Scientist: The target is a Knr4/Smi1-like domain-containing protein from the Terrabacteria group: MSPLHNIVTGNPPASEHDILLIEQTMAIHLPQEYKNVLKEANGFALTNGVLIYGTEEIMERNETWEVSEYAKGYVAIGDDGGGMVFLMALEKEACQVFVVDVGDMNPQHAILVSSQLNRWLQEG

The starting nanobody is: QLQLVESGGGLVQAGGSLRLSCTASGSTGAMGWFRQGPGKEREFVAYINSKGSNTYYADSVKGRFTISRDNAKNTLYLQMNSLKSEDTAVYYCAARGLGRYKFRVWGKGTRVTVSS

Co-folded model of the target and the binder:
């Protein structure tokens, strides 16, 4: 199964250790579907300009957006380089991808962009 | 109530620089710069978190613009280098209140014109 065929650039796969360490450092449990993606490529850019965070970026990016304050119960997994931020719920089996504008981080205003992360990444 | 006032706009030749300032009448949460060019919708330019420790830029301005803030002075800055004609716009400062989700406080804008 190769969900990452639309990659412009991608990092080597994350190790299990890299993922565990970032979960411990951020004090969260990342969605399993997102962790599976990291094991394919540890952060990457898509052909449509979307950036998906790897373990080296995700903490700093979530601190930038102040997700723990403005979108509790979510984690930012990417952005589009134009002020749109992609969120997933902090649930082990979460697979939906939502988008918010940096100007309104309210999760109740988020728009569903895909019912499954892997499908979204294949379709771009 | 909370007010934002921009300054520093003007006419500049392509390749030049300008520094925009935005003074808030009190403490704010996250702040940002937005712009609206002629005949275009308003677009995101740059964002800075409430502490000033983390920033984010639109791809179109990365490497050329730098956002910063001085919380002791309630002032937001945008250093704009290597200006291009497509940077011509009215630039707006925006802020969200402490604990608020939405940028509800906006300045009236400062005009930047980049001539070729």
């Amino acid at each position: 199964m190769s969900p990452l065929h639309n990659i412009v650039t991608g990092n080597p796969p994350a190790s299990e250790h890299d993922i565990l360490l970032i979960e411990q450092t951020m004090a969260i449990h990342l969605p399993q579907e997102y962790k599976n993606v990291l094991k394919e490529a540890n952060g990457f850019a898509l052909t449509n300009g979307v950036l998906i965070y790897g373990t080296e970026e995700i903490m700093e990016r979530n601190e930038t957006w102040e997700v723990s304050e403005y979108a509790k119960g979510y984690v930012a997994i990417g952005d589009d380089g134009g002020g749109m931020v992609f969120l997933m719920a902090l649930e082990k089996e979460a697979c939906q991808v939502f988008v918010v504008d940096v100007g309104d981080m309210n999760p109740q205003h988020a728009i569903l962009v895909s019912s499954q992360l892997n499908r979204w990444l294949q379709e771009g | 109530q909370l007010q934002l006032v921009e300054s520093g706009g003007g006419l500049v030749q392509a390749g030049g620089s300008l520094r925009l300032s935005c003074t808030a009448s009190g403490s704010t949460g996250a702040m940002g710069w937005f712009r609206q060019g002629p005949g275009k919708e308003r677009e995101f330019v740059a964002y800075i978190n409430s502490k000033g420790s983390n920033t984010y830029y639109a791809d179109s301005v990365k490497g050329r613009f730098t956002i910063s803030r001085d919380n002791a002075k309630n002032t937001l800055y945008l250093q704009m280098n290597s200006l291009k004609s497509e940077d011509t716009a009215v630039y707006y400062c925006a802020a969200r209140g402490l604990g608020r989700y939405k940028f509800r406080v906006w300045g009236k804008g400062t005009r930047v014109t980049v001539s070729s």

Where do they meet?

Colleague: At a site combining the target's helical residues, including T64, W65 and Y70, with its strand residue D79 and loops around E66, G81 and G103. Numbering is sequential along each chain, without an antibody scheme. All structures and binding effects here are computed predictions, not measurements.

Scientist: What do the binder mutations A30N and Y101E do?

Colleague: The predicted effect is strongly negative. Binder A30 only grazes the target, but Y101 in CDR3 lies against target Y70 and N106 and shares a backbone hydrogen bond with M105. Glutamate may lose that packing while bringing negative charge to an acidic site. The variant cannot be placed reliably, so its contacts are unknown.

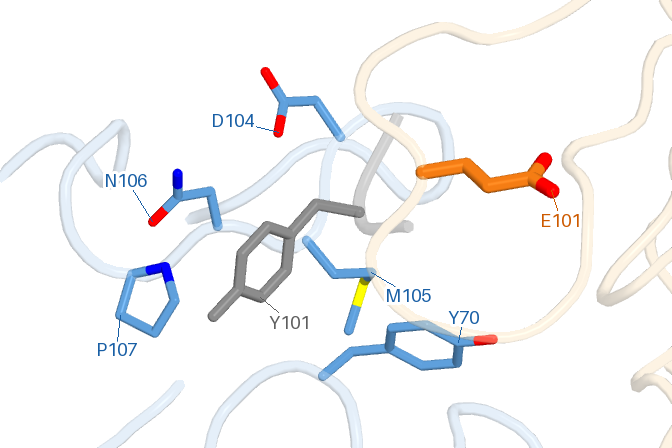
Y101E overlaid on the earlier pose, with the old side chain gray, the new one orange and target residues including Y70, M105 and N106 blue. In every panel, a dashed line is a polar contact in that particular model; the text counts only contacts that most of the models share.

Scientist: What about Y56N with Y101F?

Colleague: It scores below the incumbent, still the starting design. Binder Y56 rests against target W65, D79 and G81, hydrogen bonding to D79 and the backbones of G81 and G82. Asparagine is probably too short to do all that. However, position 101 also loses a hydroxyl, and the new pose is uncertain.

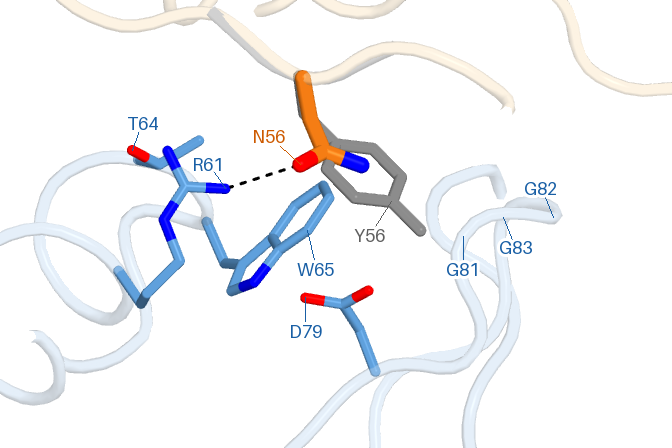
Y56N with target W65, D79, G81 and G82.

Scientist: And G99Y with F103I?

Colleague: The pair is expected to reduce affinity sharply. Binder G99 skims target E69 and Y70, while binder F103 covers target G103 and pairs with its backbone. No dependable pose emerges, but tyrosine might crowd the loop, and branched isoleucine may fit against a glycine less well than a flat ring does.

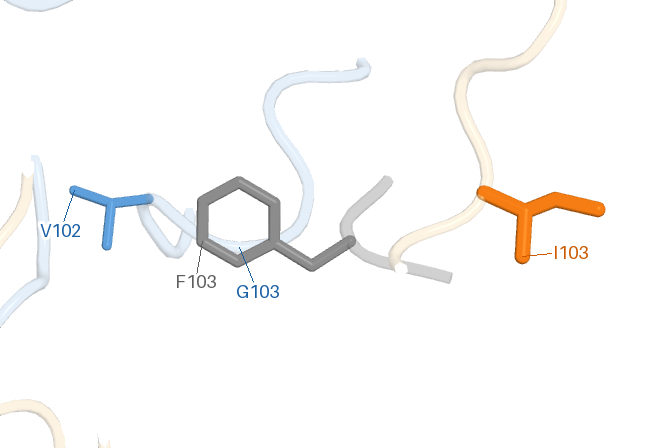
F103I overlaid on the earlier pose, with target V102 and G103.

Scientist: How do Y47N and T55Q fare?

Colleague: They are predicted to be very damaging. Binder Y47 contacts target T64, W65 and V102, and binder T55 hydrogen bonds through its backbone to target R61. Glutamine retains that backbone, so I suspect the loss of the ring from a largely nonpolar patch, though there is no trustworthy pose to check.

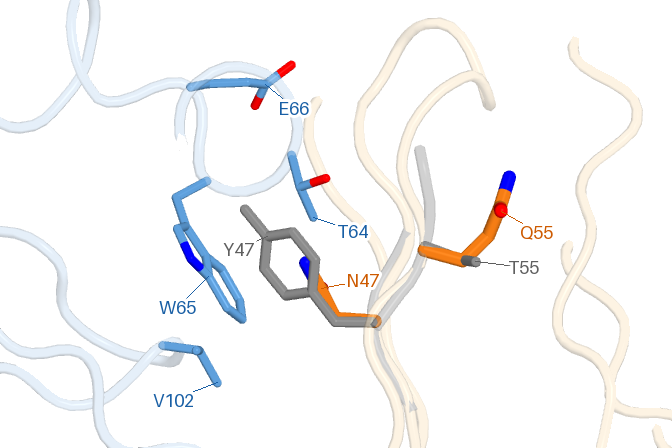
Y47N and T55Q overlaid on the earlier pose, with target T64, W65, E66 and V102.

Scientist: What happens with N49R and S50R?

Colleague: They are predicted to diminish binding greatly. Both original CDR2 residues meet target E66: N49 through packing, S50 through backbone and side-chain hydrogen bonds. Arginines complement glutamate in charge, yet the variant has no clear placement. Two long side chains may simply not fit.

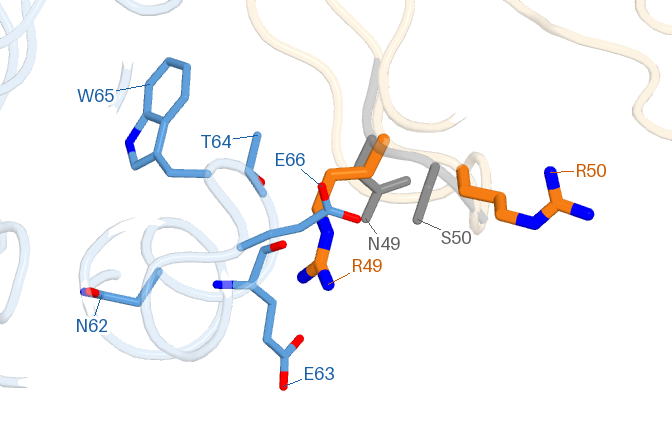
N49R and S50R overlaid on the earlier pose, with target residues N62 through E66.

Scientist: And Y101D with F103P?

Colleague: That variant scores far below the incumbent. Binder Y101 and F103 pair their backbones with target M105 and G103, respectively. Proline lacks an amide hydrogen and restricts the backbone, which could disrupt this pairing, and both aromatic rings are gone too. The resulting geometry is unresolved.

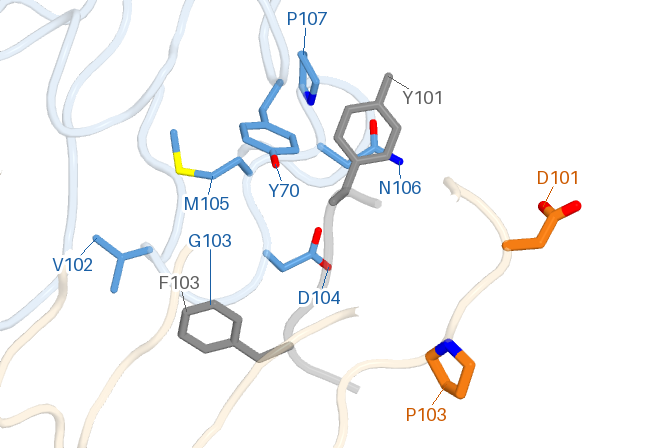
Y101D and F103P overlaid on the earlier pose, with target Y70, G103, M105 and N106.

Scientist: What of S50N with G99I?

Colleague: The predicted effect is heavily negative, with no reliable pose. Asparagine could misalign the hydrogen bonds from binder position 50 to target E66. Alternatively, binder G99, despite its faint contact, may allow a turn that isoleucine cannot adopt.

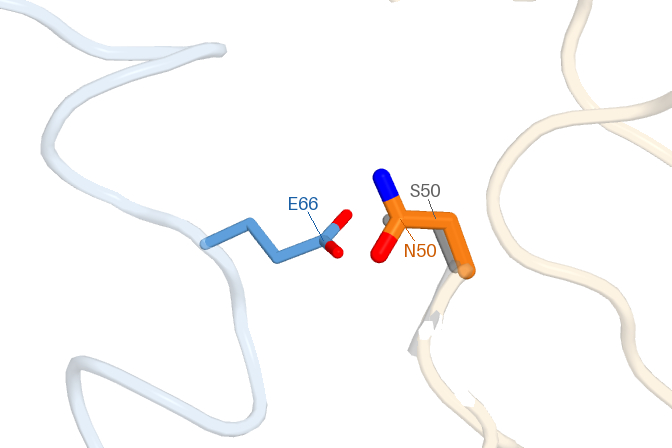
S50N with target E66.

Scientist: How about N54D and Y56S?

Colleague: Together they are expected to reduce affinity substantially. Binder N54 hydrogen bonds to target E60 and T64 and lies against E63, so aspartate could be repelled by the two glutamates. Serine probably cannot fill the space of binder Y56. Both are inferences from the old contacts, since the new ones are uncertain.

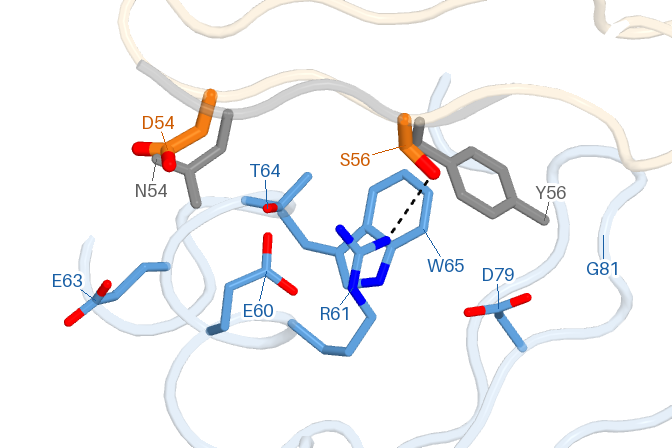
Y56S and N54D with target E60, E63, T64, W65 and D79.

Scientist: And N54F with F103D?

Colleague: This combination is predicted to be severely damaging, and it has no convincing placement. Phenylalanine cannot make the side-chain hydrogen bonds of binder N54, while aspartate replaces the ring over target G103 with a charge. Either could be responsible.

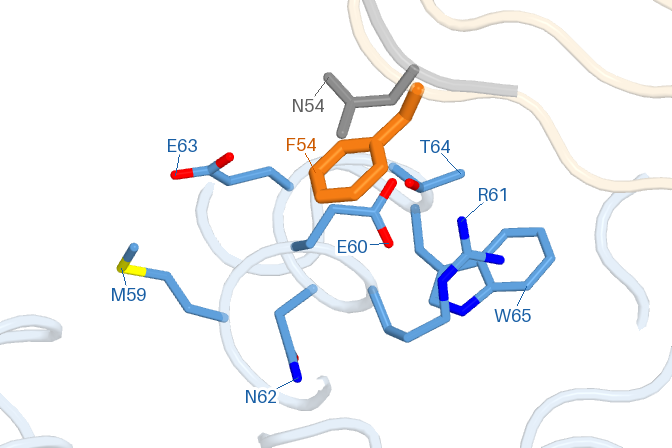
N54F overlaid on the earlier pose, with target E60, E63 and T64.

Scientist: What do S50T and Y101H do?

Colleague: They are predicted to boost binding, and this variant becomes the incumbent. Binder T50 retains a hydroxyl and the hydrogen bonds to target E66. Binder H101 preserves the packing on target Y70 and N106 and the pairing with M105, and adds a hydrogen bond to the Y70 backbone. A ring containing polar nitrogens plausibly suits that spot, though neither mutation is isolated.

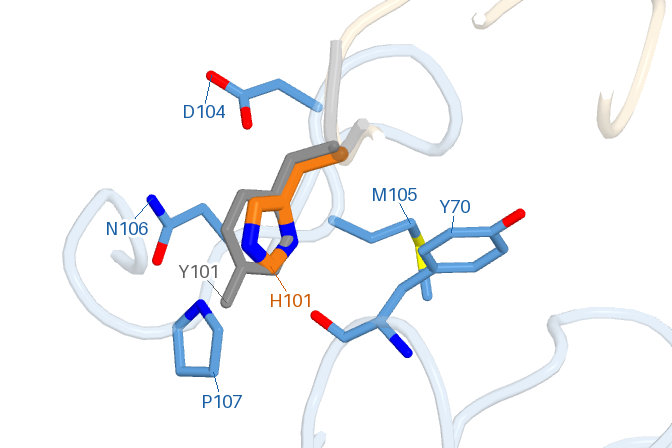
Y101H with target Y70, M105 and N106.

Scientist: On that background, what about N54D and Y56V?

Colleague: The variant scores far below the incumbent, and its pose is doubtful. Aspartate again puts negative charge where binder N54 meets target E60 and E63. Valine is hydrophobic, but probably lacks the reach of binder Y56 toward target W65 and has no hydroxyl to offer D79.

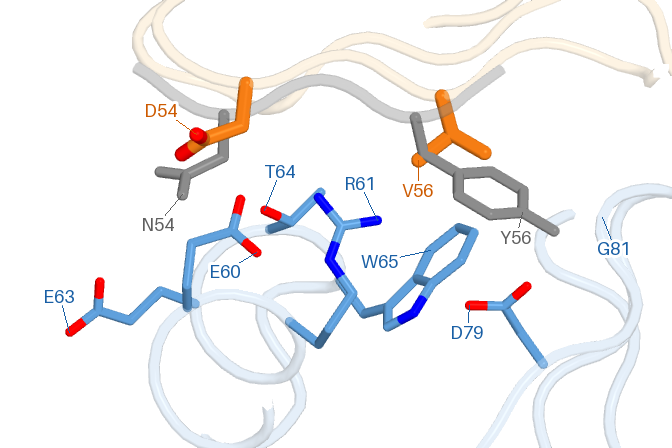
Y56V and N54D with target E60, E63, W65 and D79.

Scientist: And A30I with Y56F?

Colleague: These are predicted to diminish binding markedly. Phenylalanine keeps the ring of binder Y56 but loses the hydroxyl that can hydrogen bond around target D79. That suggests the hydroxyl matters, although isoleucine could also crowd target E66 and Y70, which binder A30 just reaches. No reliable structure distinguishes these explanations.

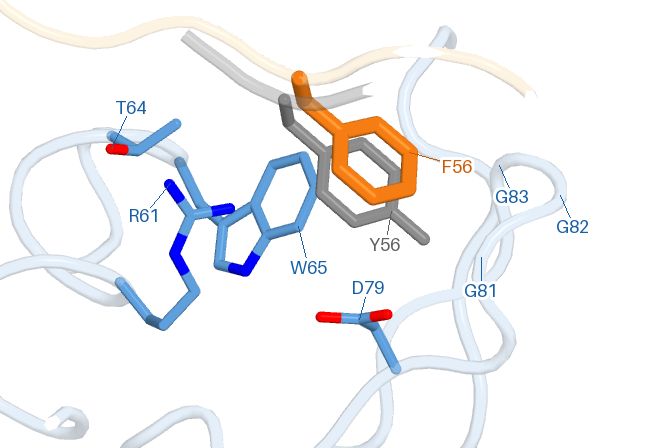
Y56F with target W65, D79, G81 and G82.

Scientist: How do A30P, T55S and R100D fare?

Colleague: The predicted effect is positive, and all three carry forward. Binder P30 in CDR1 now packs against target Y70, which alanine only brushes. Binder S55 keeps the backbone bond to target R61, and binder D100, like the arginine, hardly meets target Y70. The added packing may help, even as binder Y56 loses its bond to the target G82 backbone, but the contributions cannot be separated.

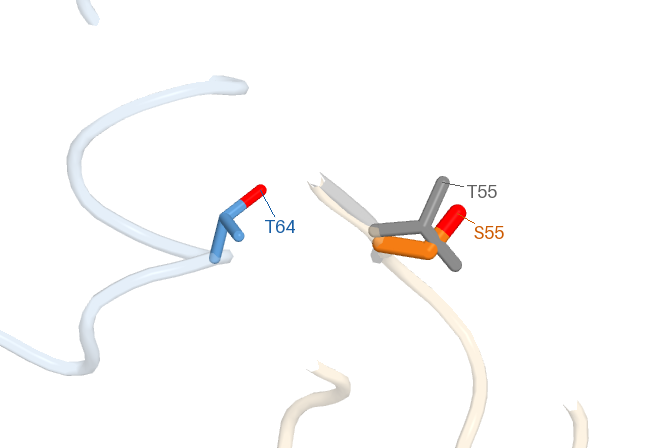
T55S with target T64.

Scientist: What about N54Y and L98P?

Colleague: They are expected to enhance affinity, and both join the incumbent. Binder Y54 trades asparagine's hydrogen bonds to target E60 for broader packing across E60, E63 and T64. Binder position 98 stays at the fringe of target Y70, where proline might stiffen CDR3. Since a ring fits at position 54, the earlier N54F result may reflect its partner F103D or the absent hydroxyl.

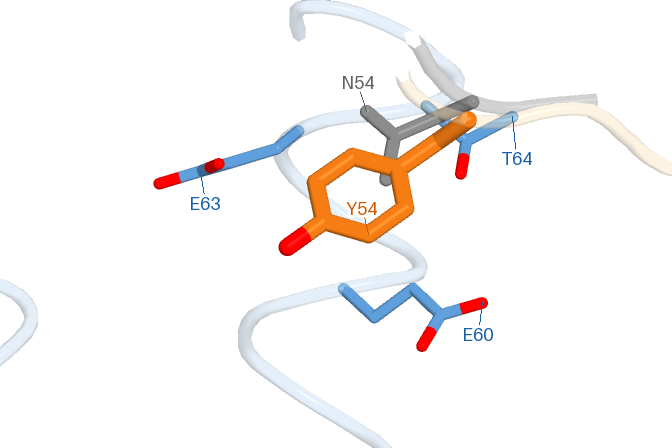
N54Y with target E60, E63 and T64.

Scientist: And P30N with P98L?

Colleague: The pair is predicted to be highly damaging. Binder N30 gains a hydrogen bond to target E66 but gives up proline's packing on E66 and Y70, and binder L98 has no persistent contact. Binder Y47 also gains a bond to the target W65 backbone. The extra hydrogen bonds apparently cannot offset lost packing or loop rigidity.

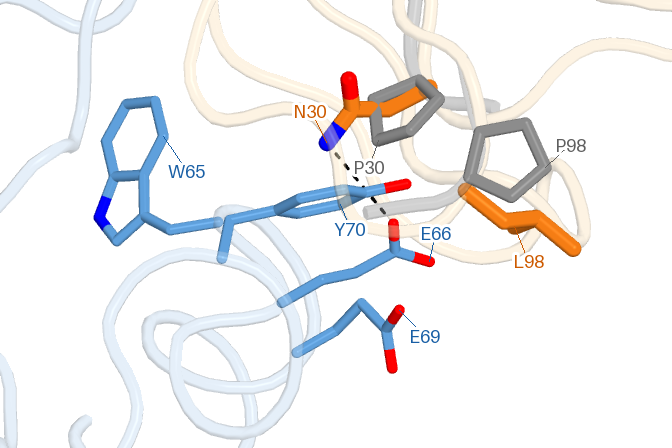
P30N and P98L with target W65, E66, E69 and Y70.

Scientist: What happens with P98G and D100P?

Colleague: That variant scores far below the incumbent. Both binder positions lose their slight contact with target Y70, and binder D59 stops packing against target G81. Such small changes hardly explain the size of the drop. Moving the proline and adding a flexible glycine may reshape CDR3.

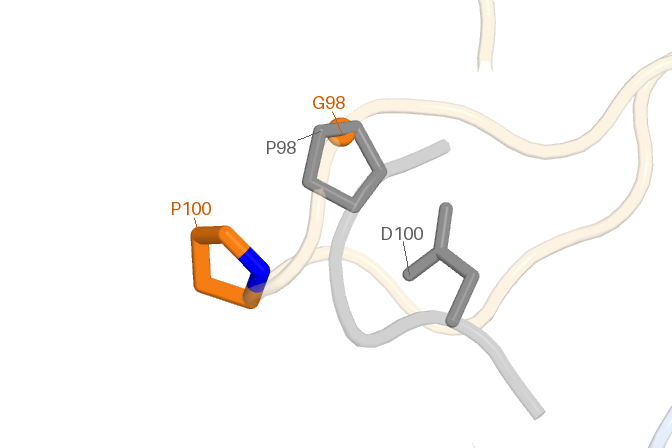
D100P and P98G, with the old binder overlaid on the new pose and no target residue near enough to draw.

Scientist: And R96K with G97Q?

Colleague: They are predicted to be advantageous, and both are kept. Binder K96, still long and positive, retains arginine's packing on target Y70 and its bond to the V102 backbone. Binder Q97, like glycine, only grazes target Y70. The gains appear nearby: the binder G99 backbone bonds to target Y70, and binder H101 packs against target M105. The loop may be settling into a closer fit.

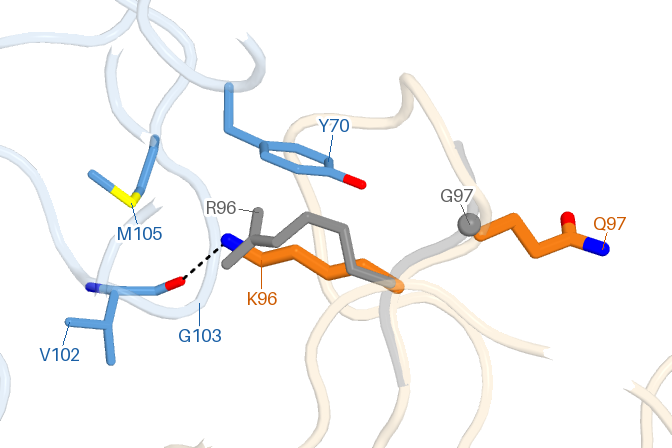
R96K and G97Q with target Y70, V102, G103 and M105.

Scientist: Which design is best overall?

Colleague: The one carrying A30P, S50T, N54Y, T55S, R96K, G97Q, L98P, R100D and Y101H. It scores far above the start and has a confidently predicted interface. Its sequence is: QLQLVESGGGLVQAGGSLRLSCTASGSTGPMGWFRQGPGKEREFVAYINTKGSYSYYADSVKGRFTISRDNAKNTLYLQMNSLKSEDTAVYYCAAKQPGDHKFRVWGKGTRVTVSS

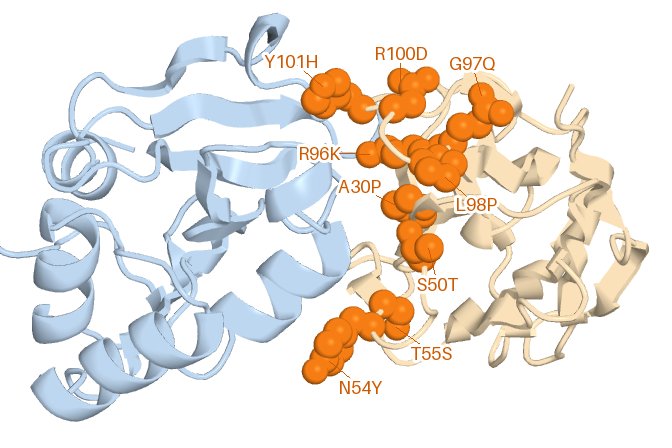
The whole final complex, with the target pale blue, the binder pale orange and side chains that differ from the start as orange spheres.

Scientist: So what does this target want from a binder?

Colleague: The predictions favor aromatic packing supported by well-placed hydrogen bonds. Binder F44 and Y47 cover target V102 and nearby surface, binder Y54 lies along the target helix at E60 to T64, and binder Y56 offers a ring to target W65 and a hydroxyl to D79. Target E66 suits compact polar partners, such as binder N49 and T50. Binder S55 and D59 add backbone bonds to target R61 and G81.

Around target Y70, the favored binder has proline at 30, a long positive side chain at 96, and a loop containing P98 and G99. A polar ring at binder 101 and a flat nonpolar ring at 103 accompany backbone pairing with target M105 and G103.

The predictions disfavor stripping the binder's rings at 47, 56, 101 or 103, placing acids at 54, 101 or 103, putting arginines at 49 and 50, or adding bulk at 99. Because every variant combines mutations, these preferences are inferences about each position.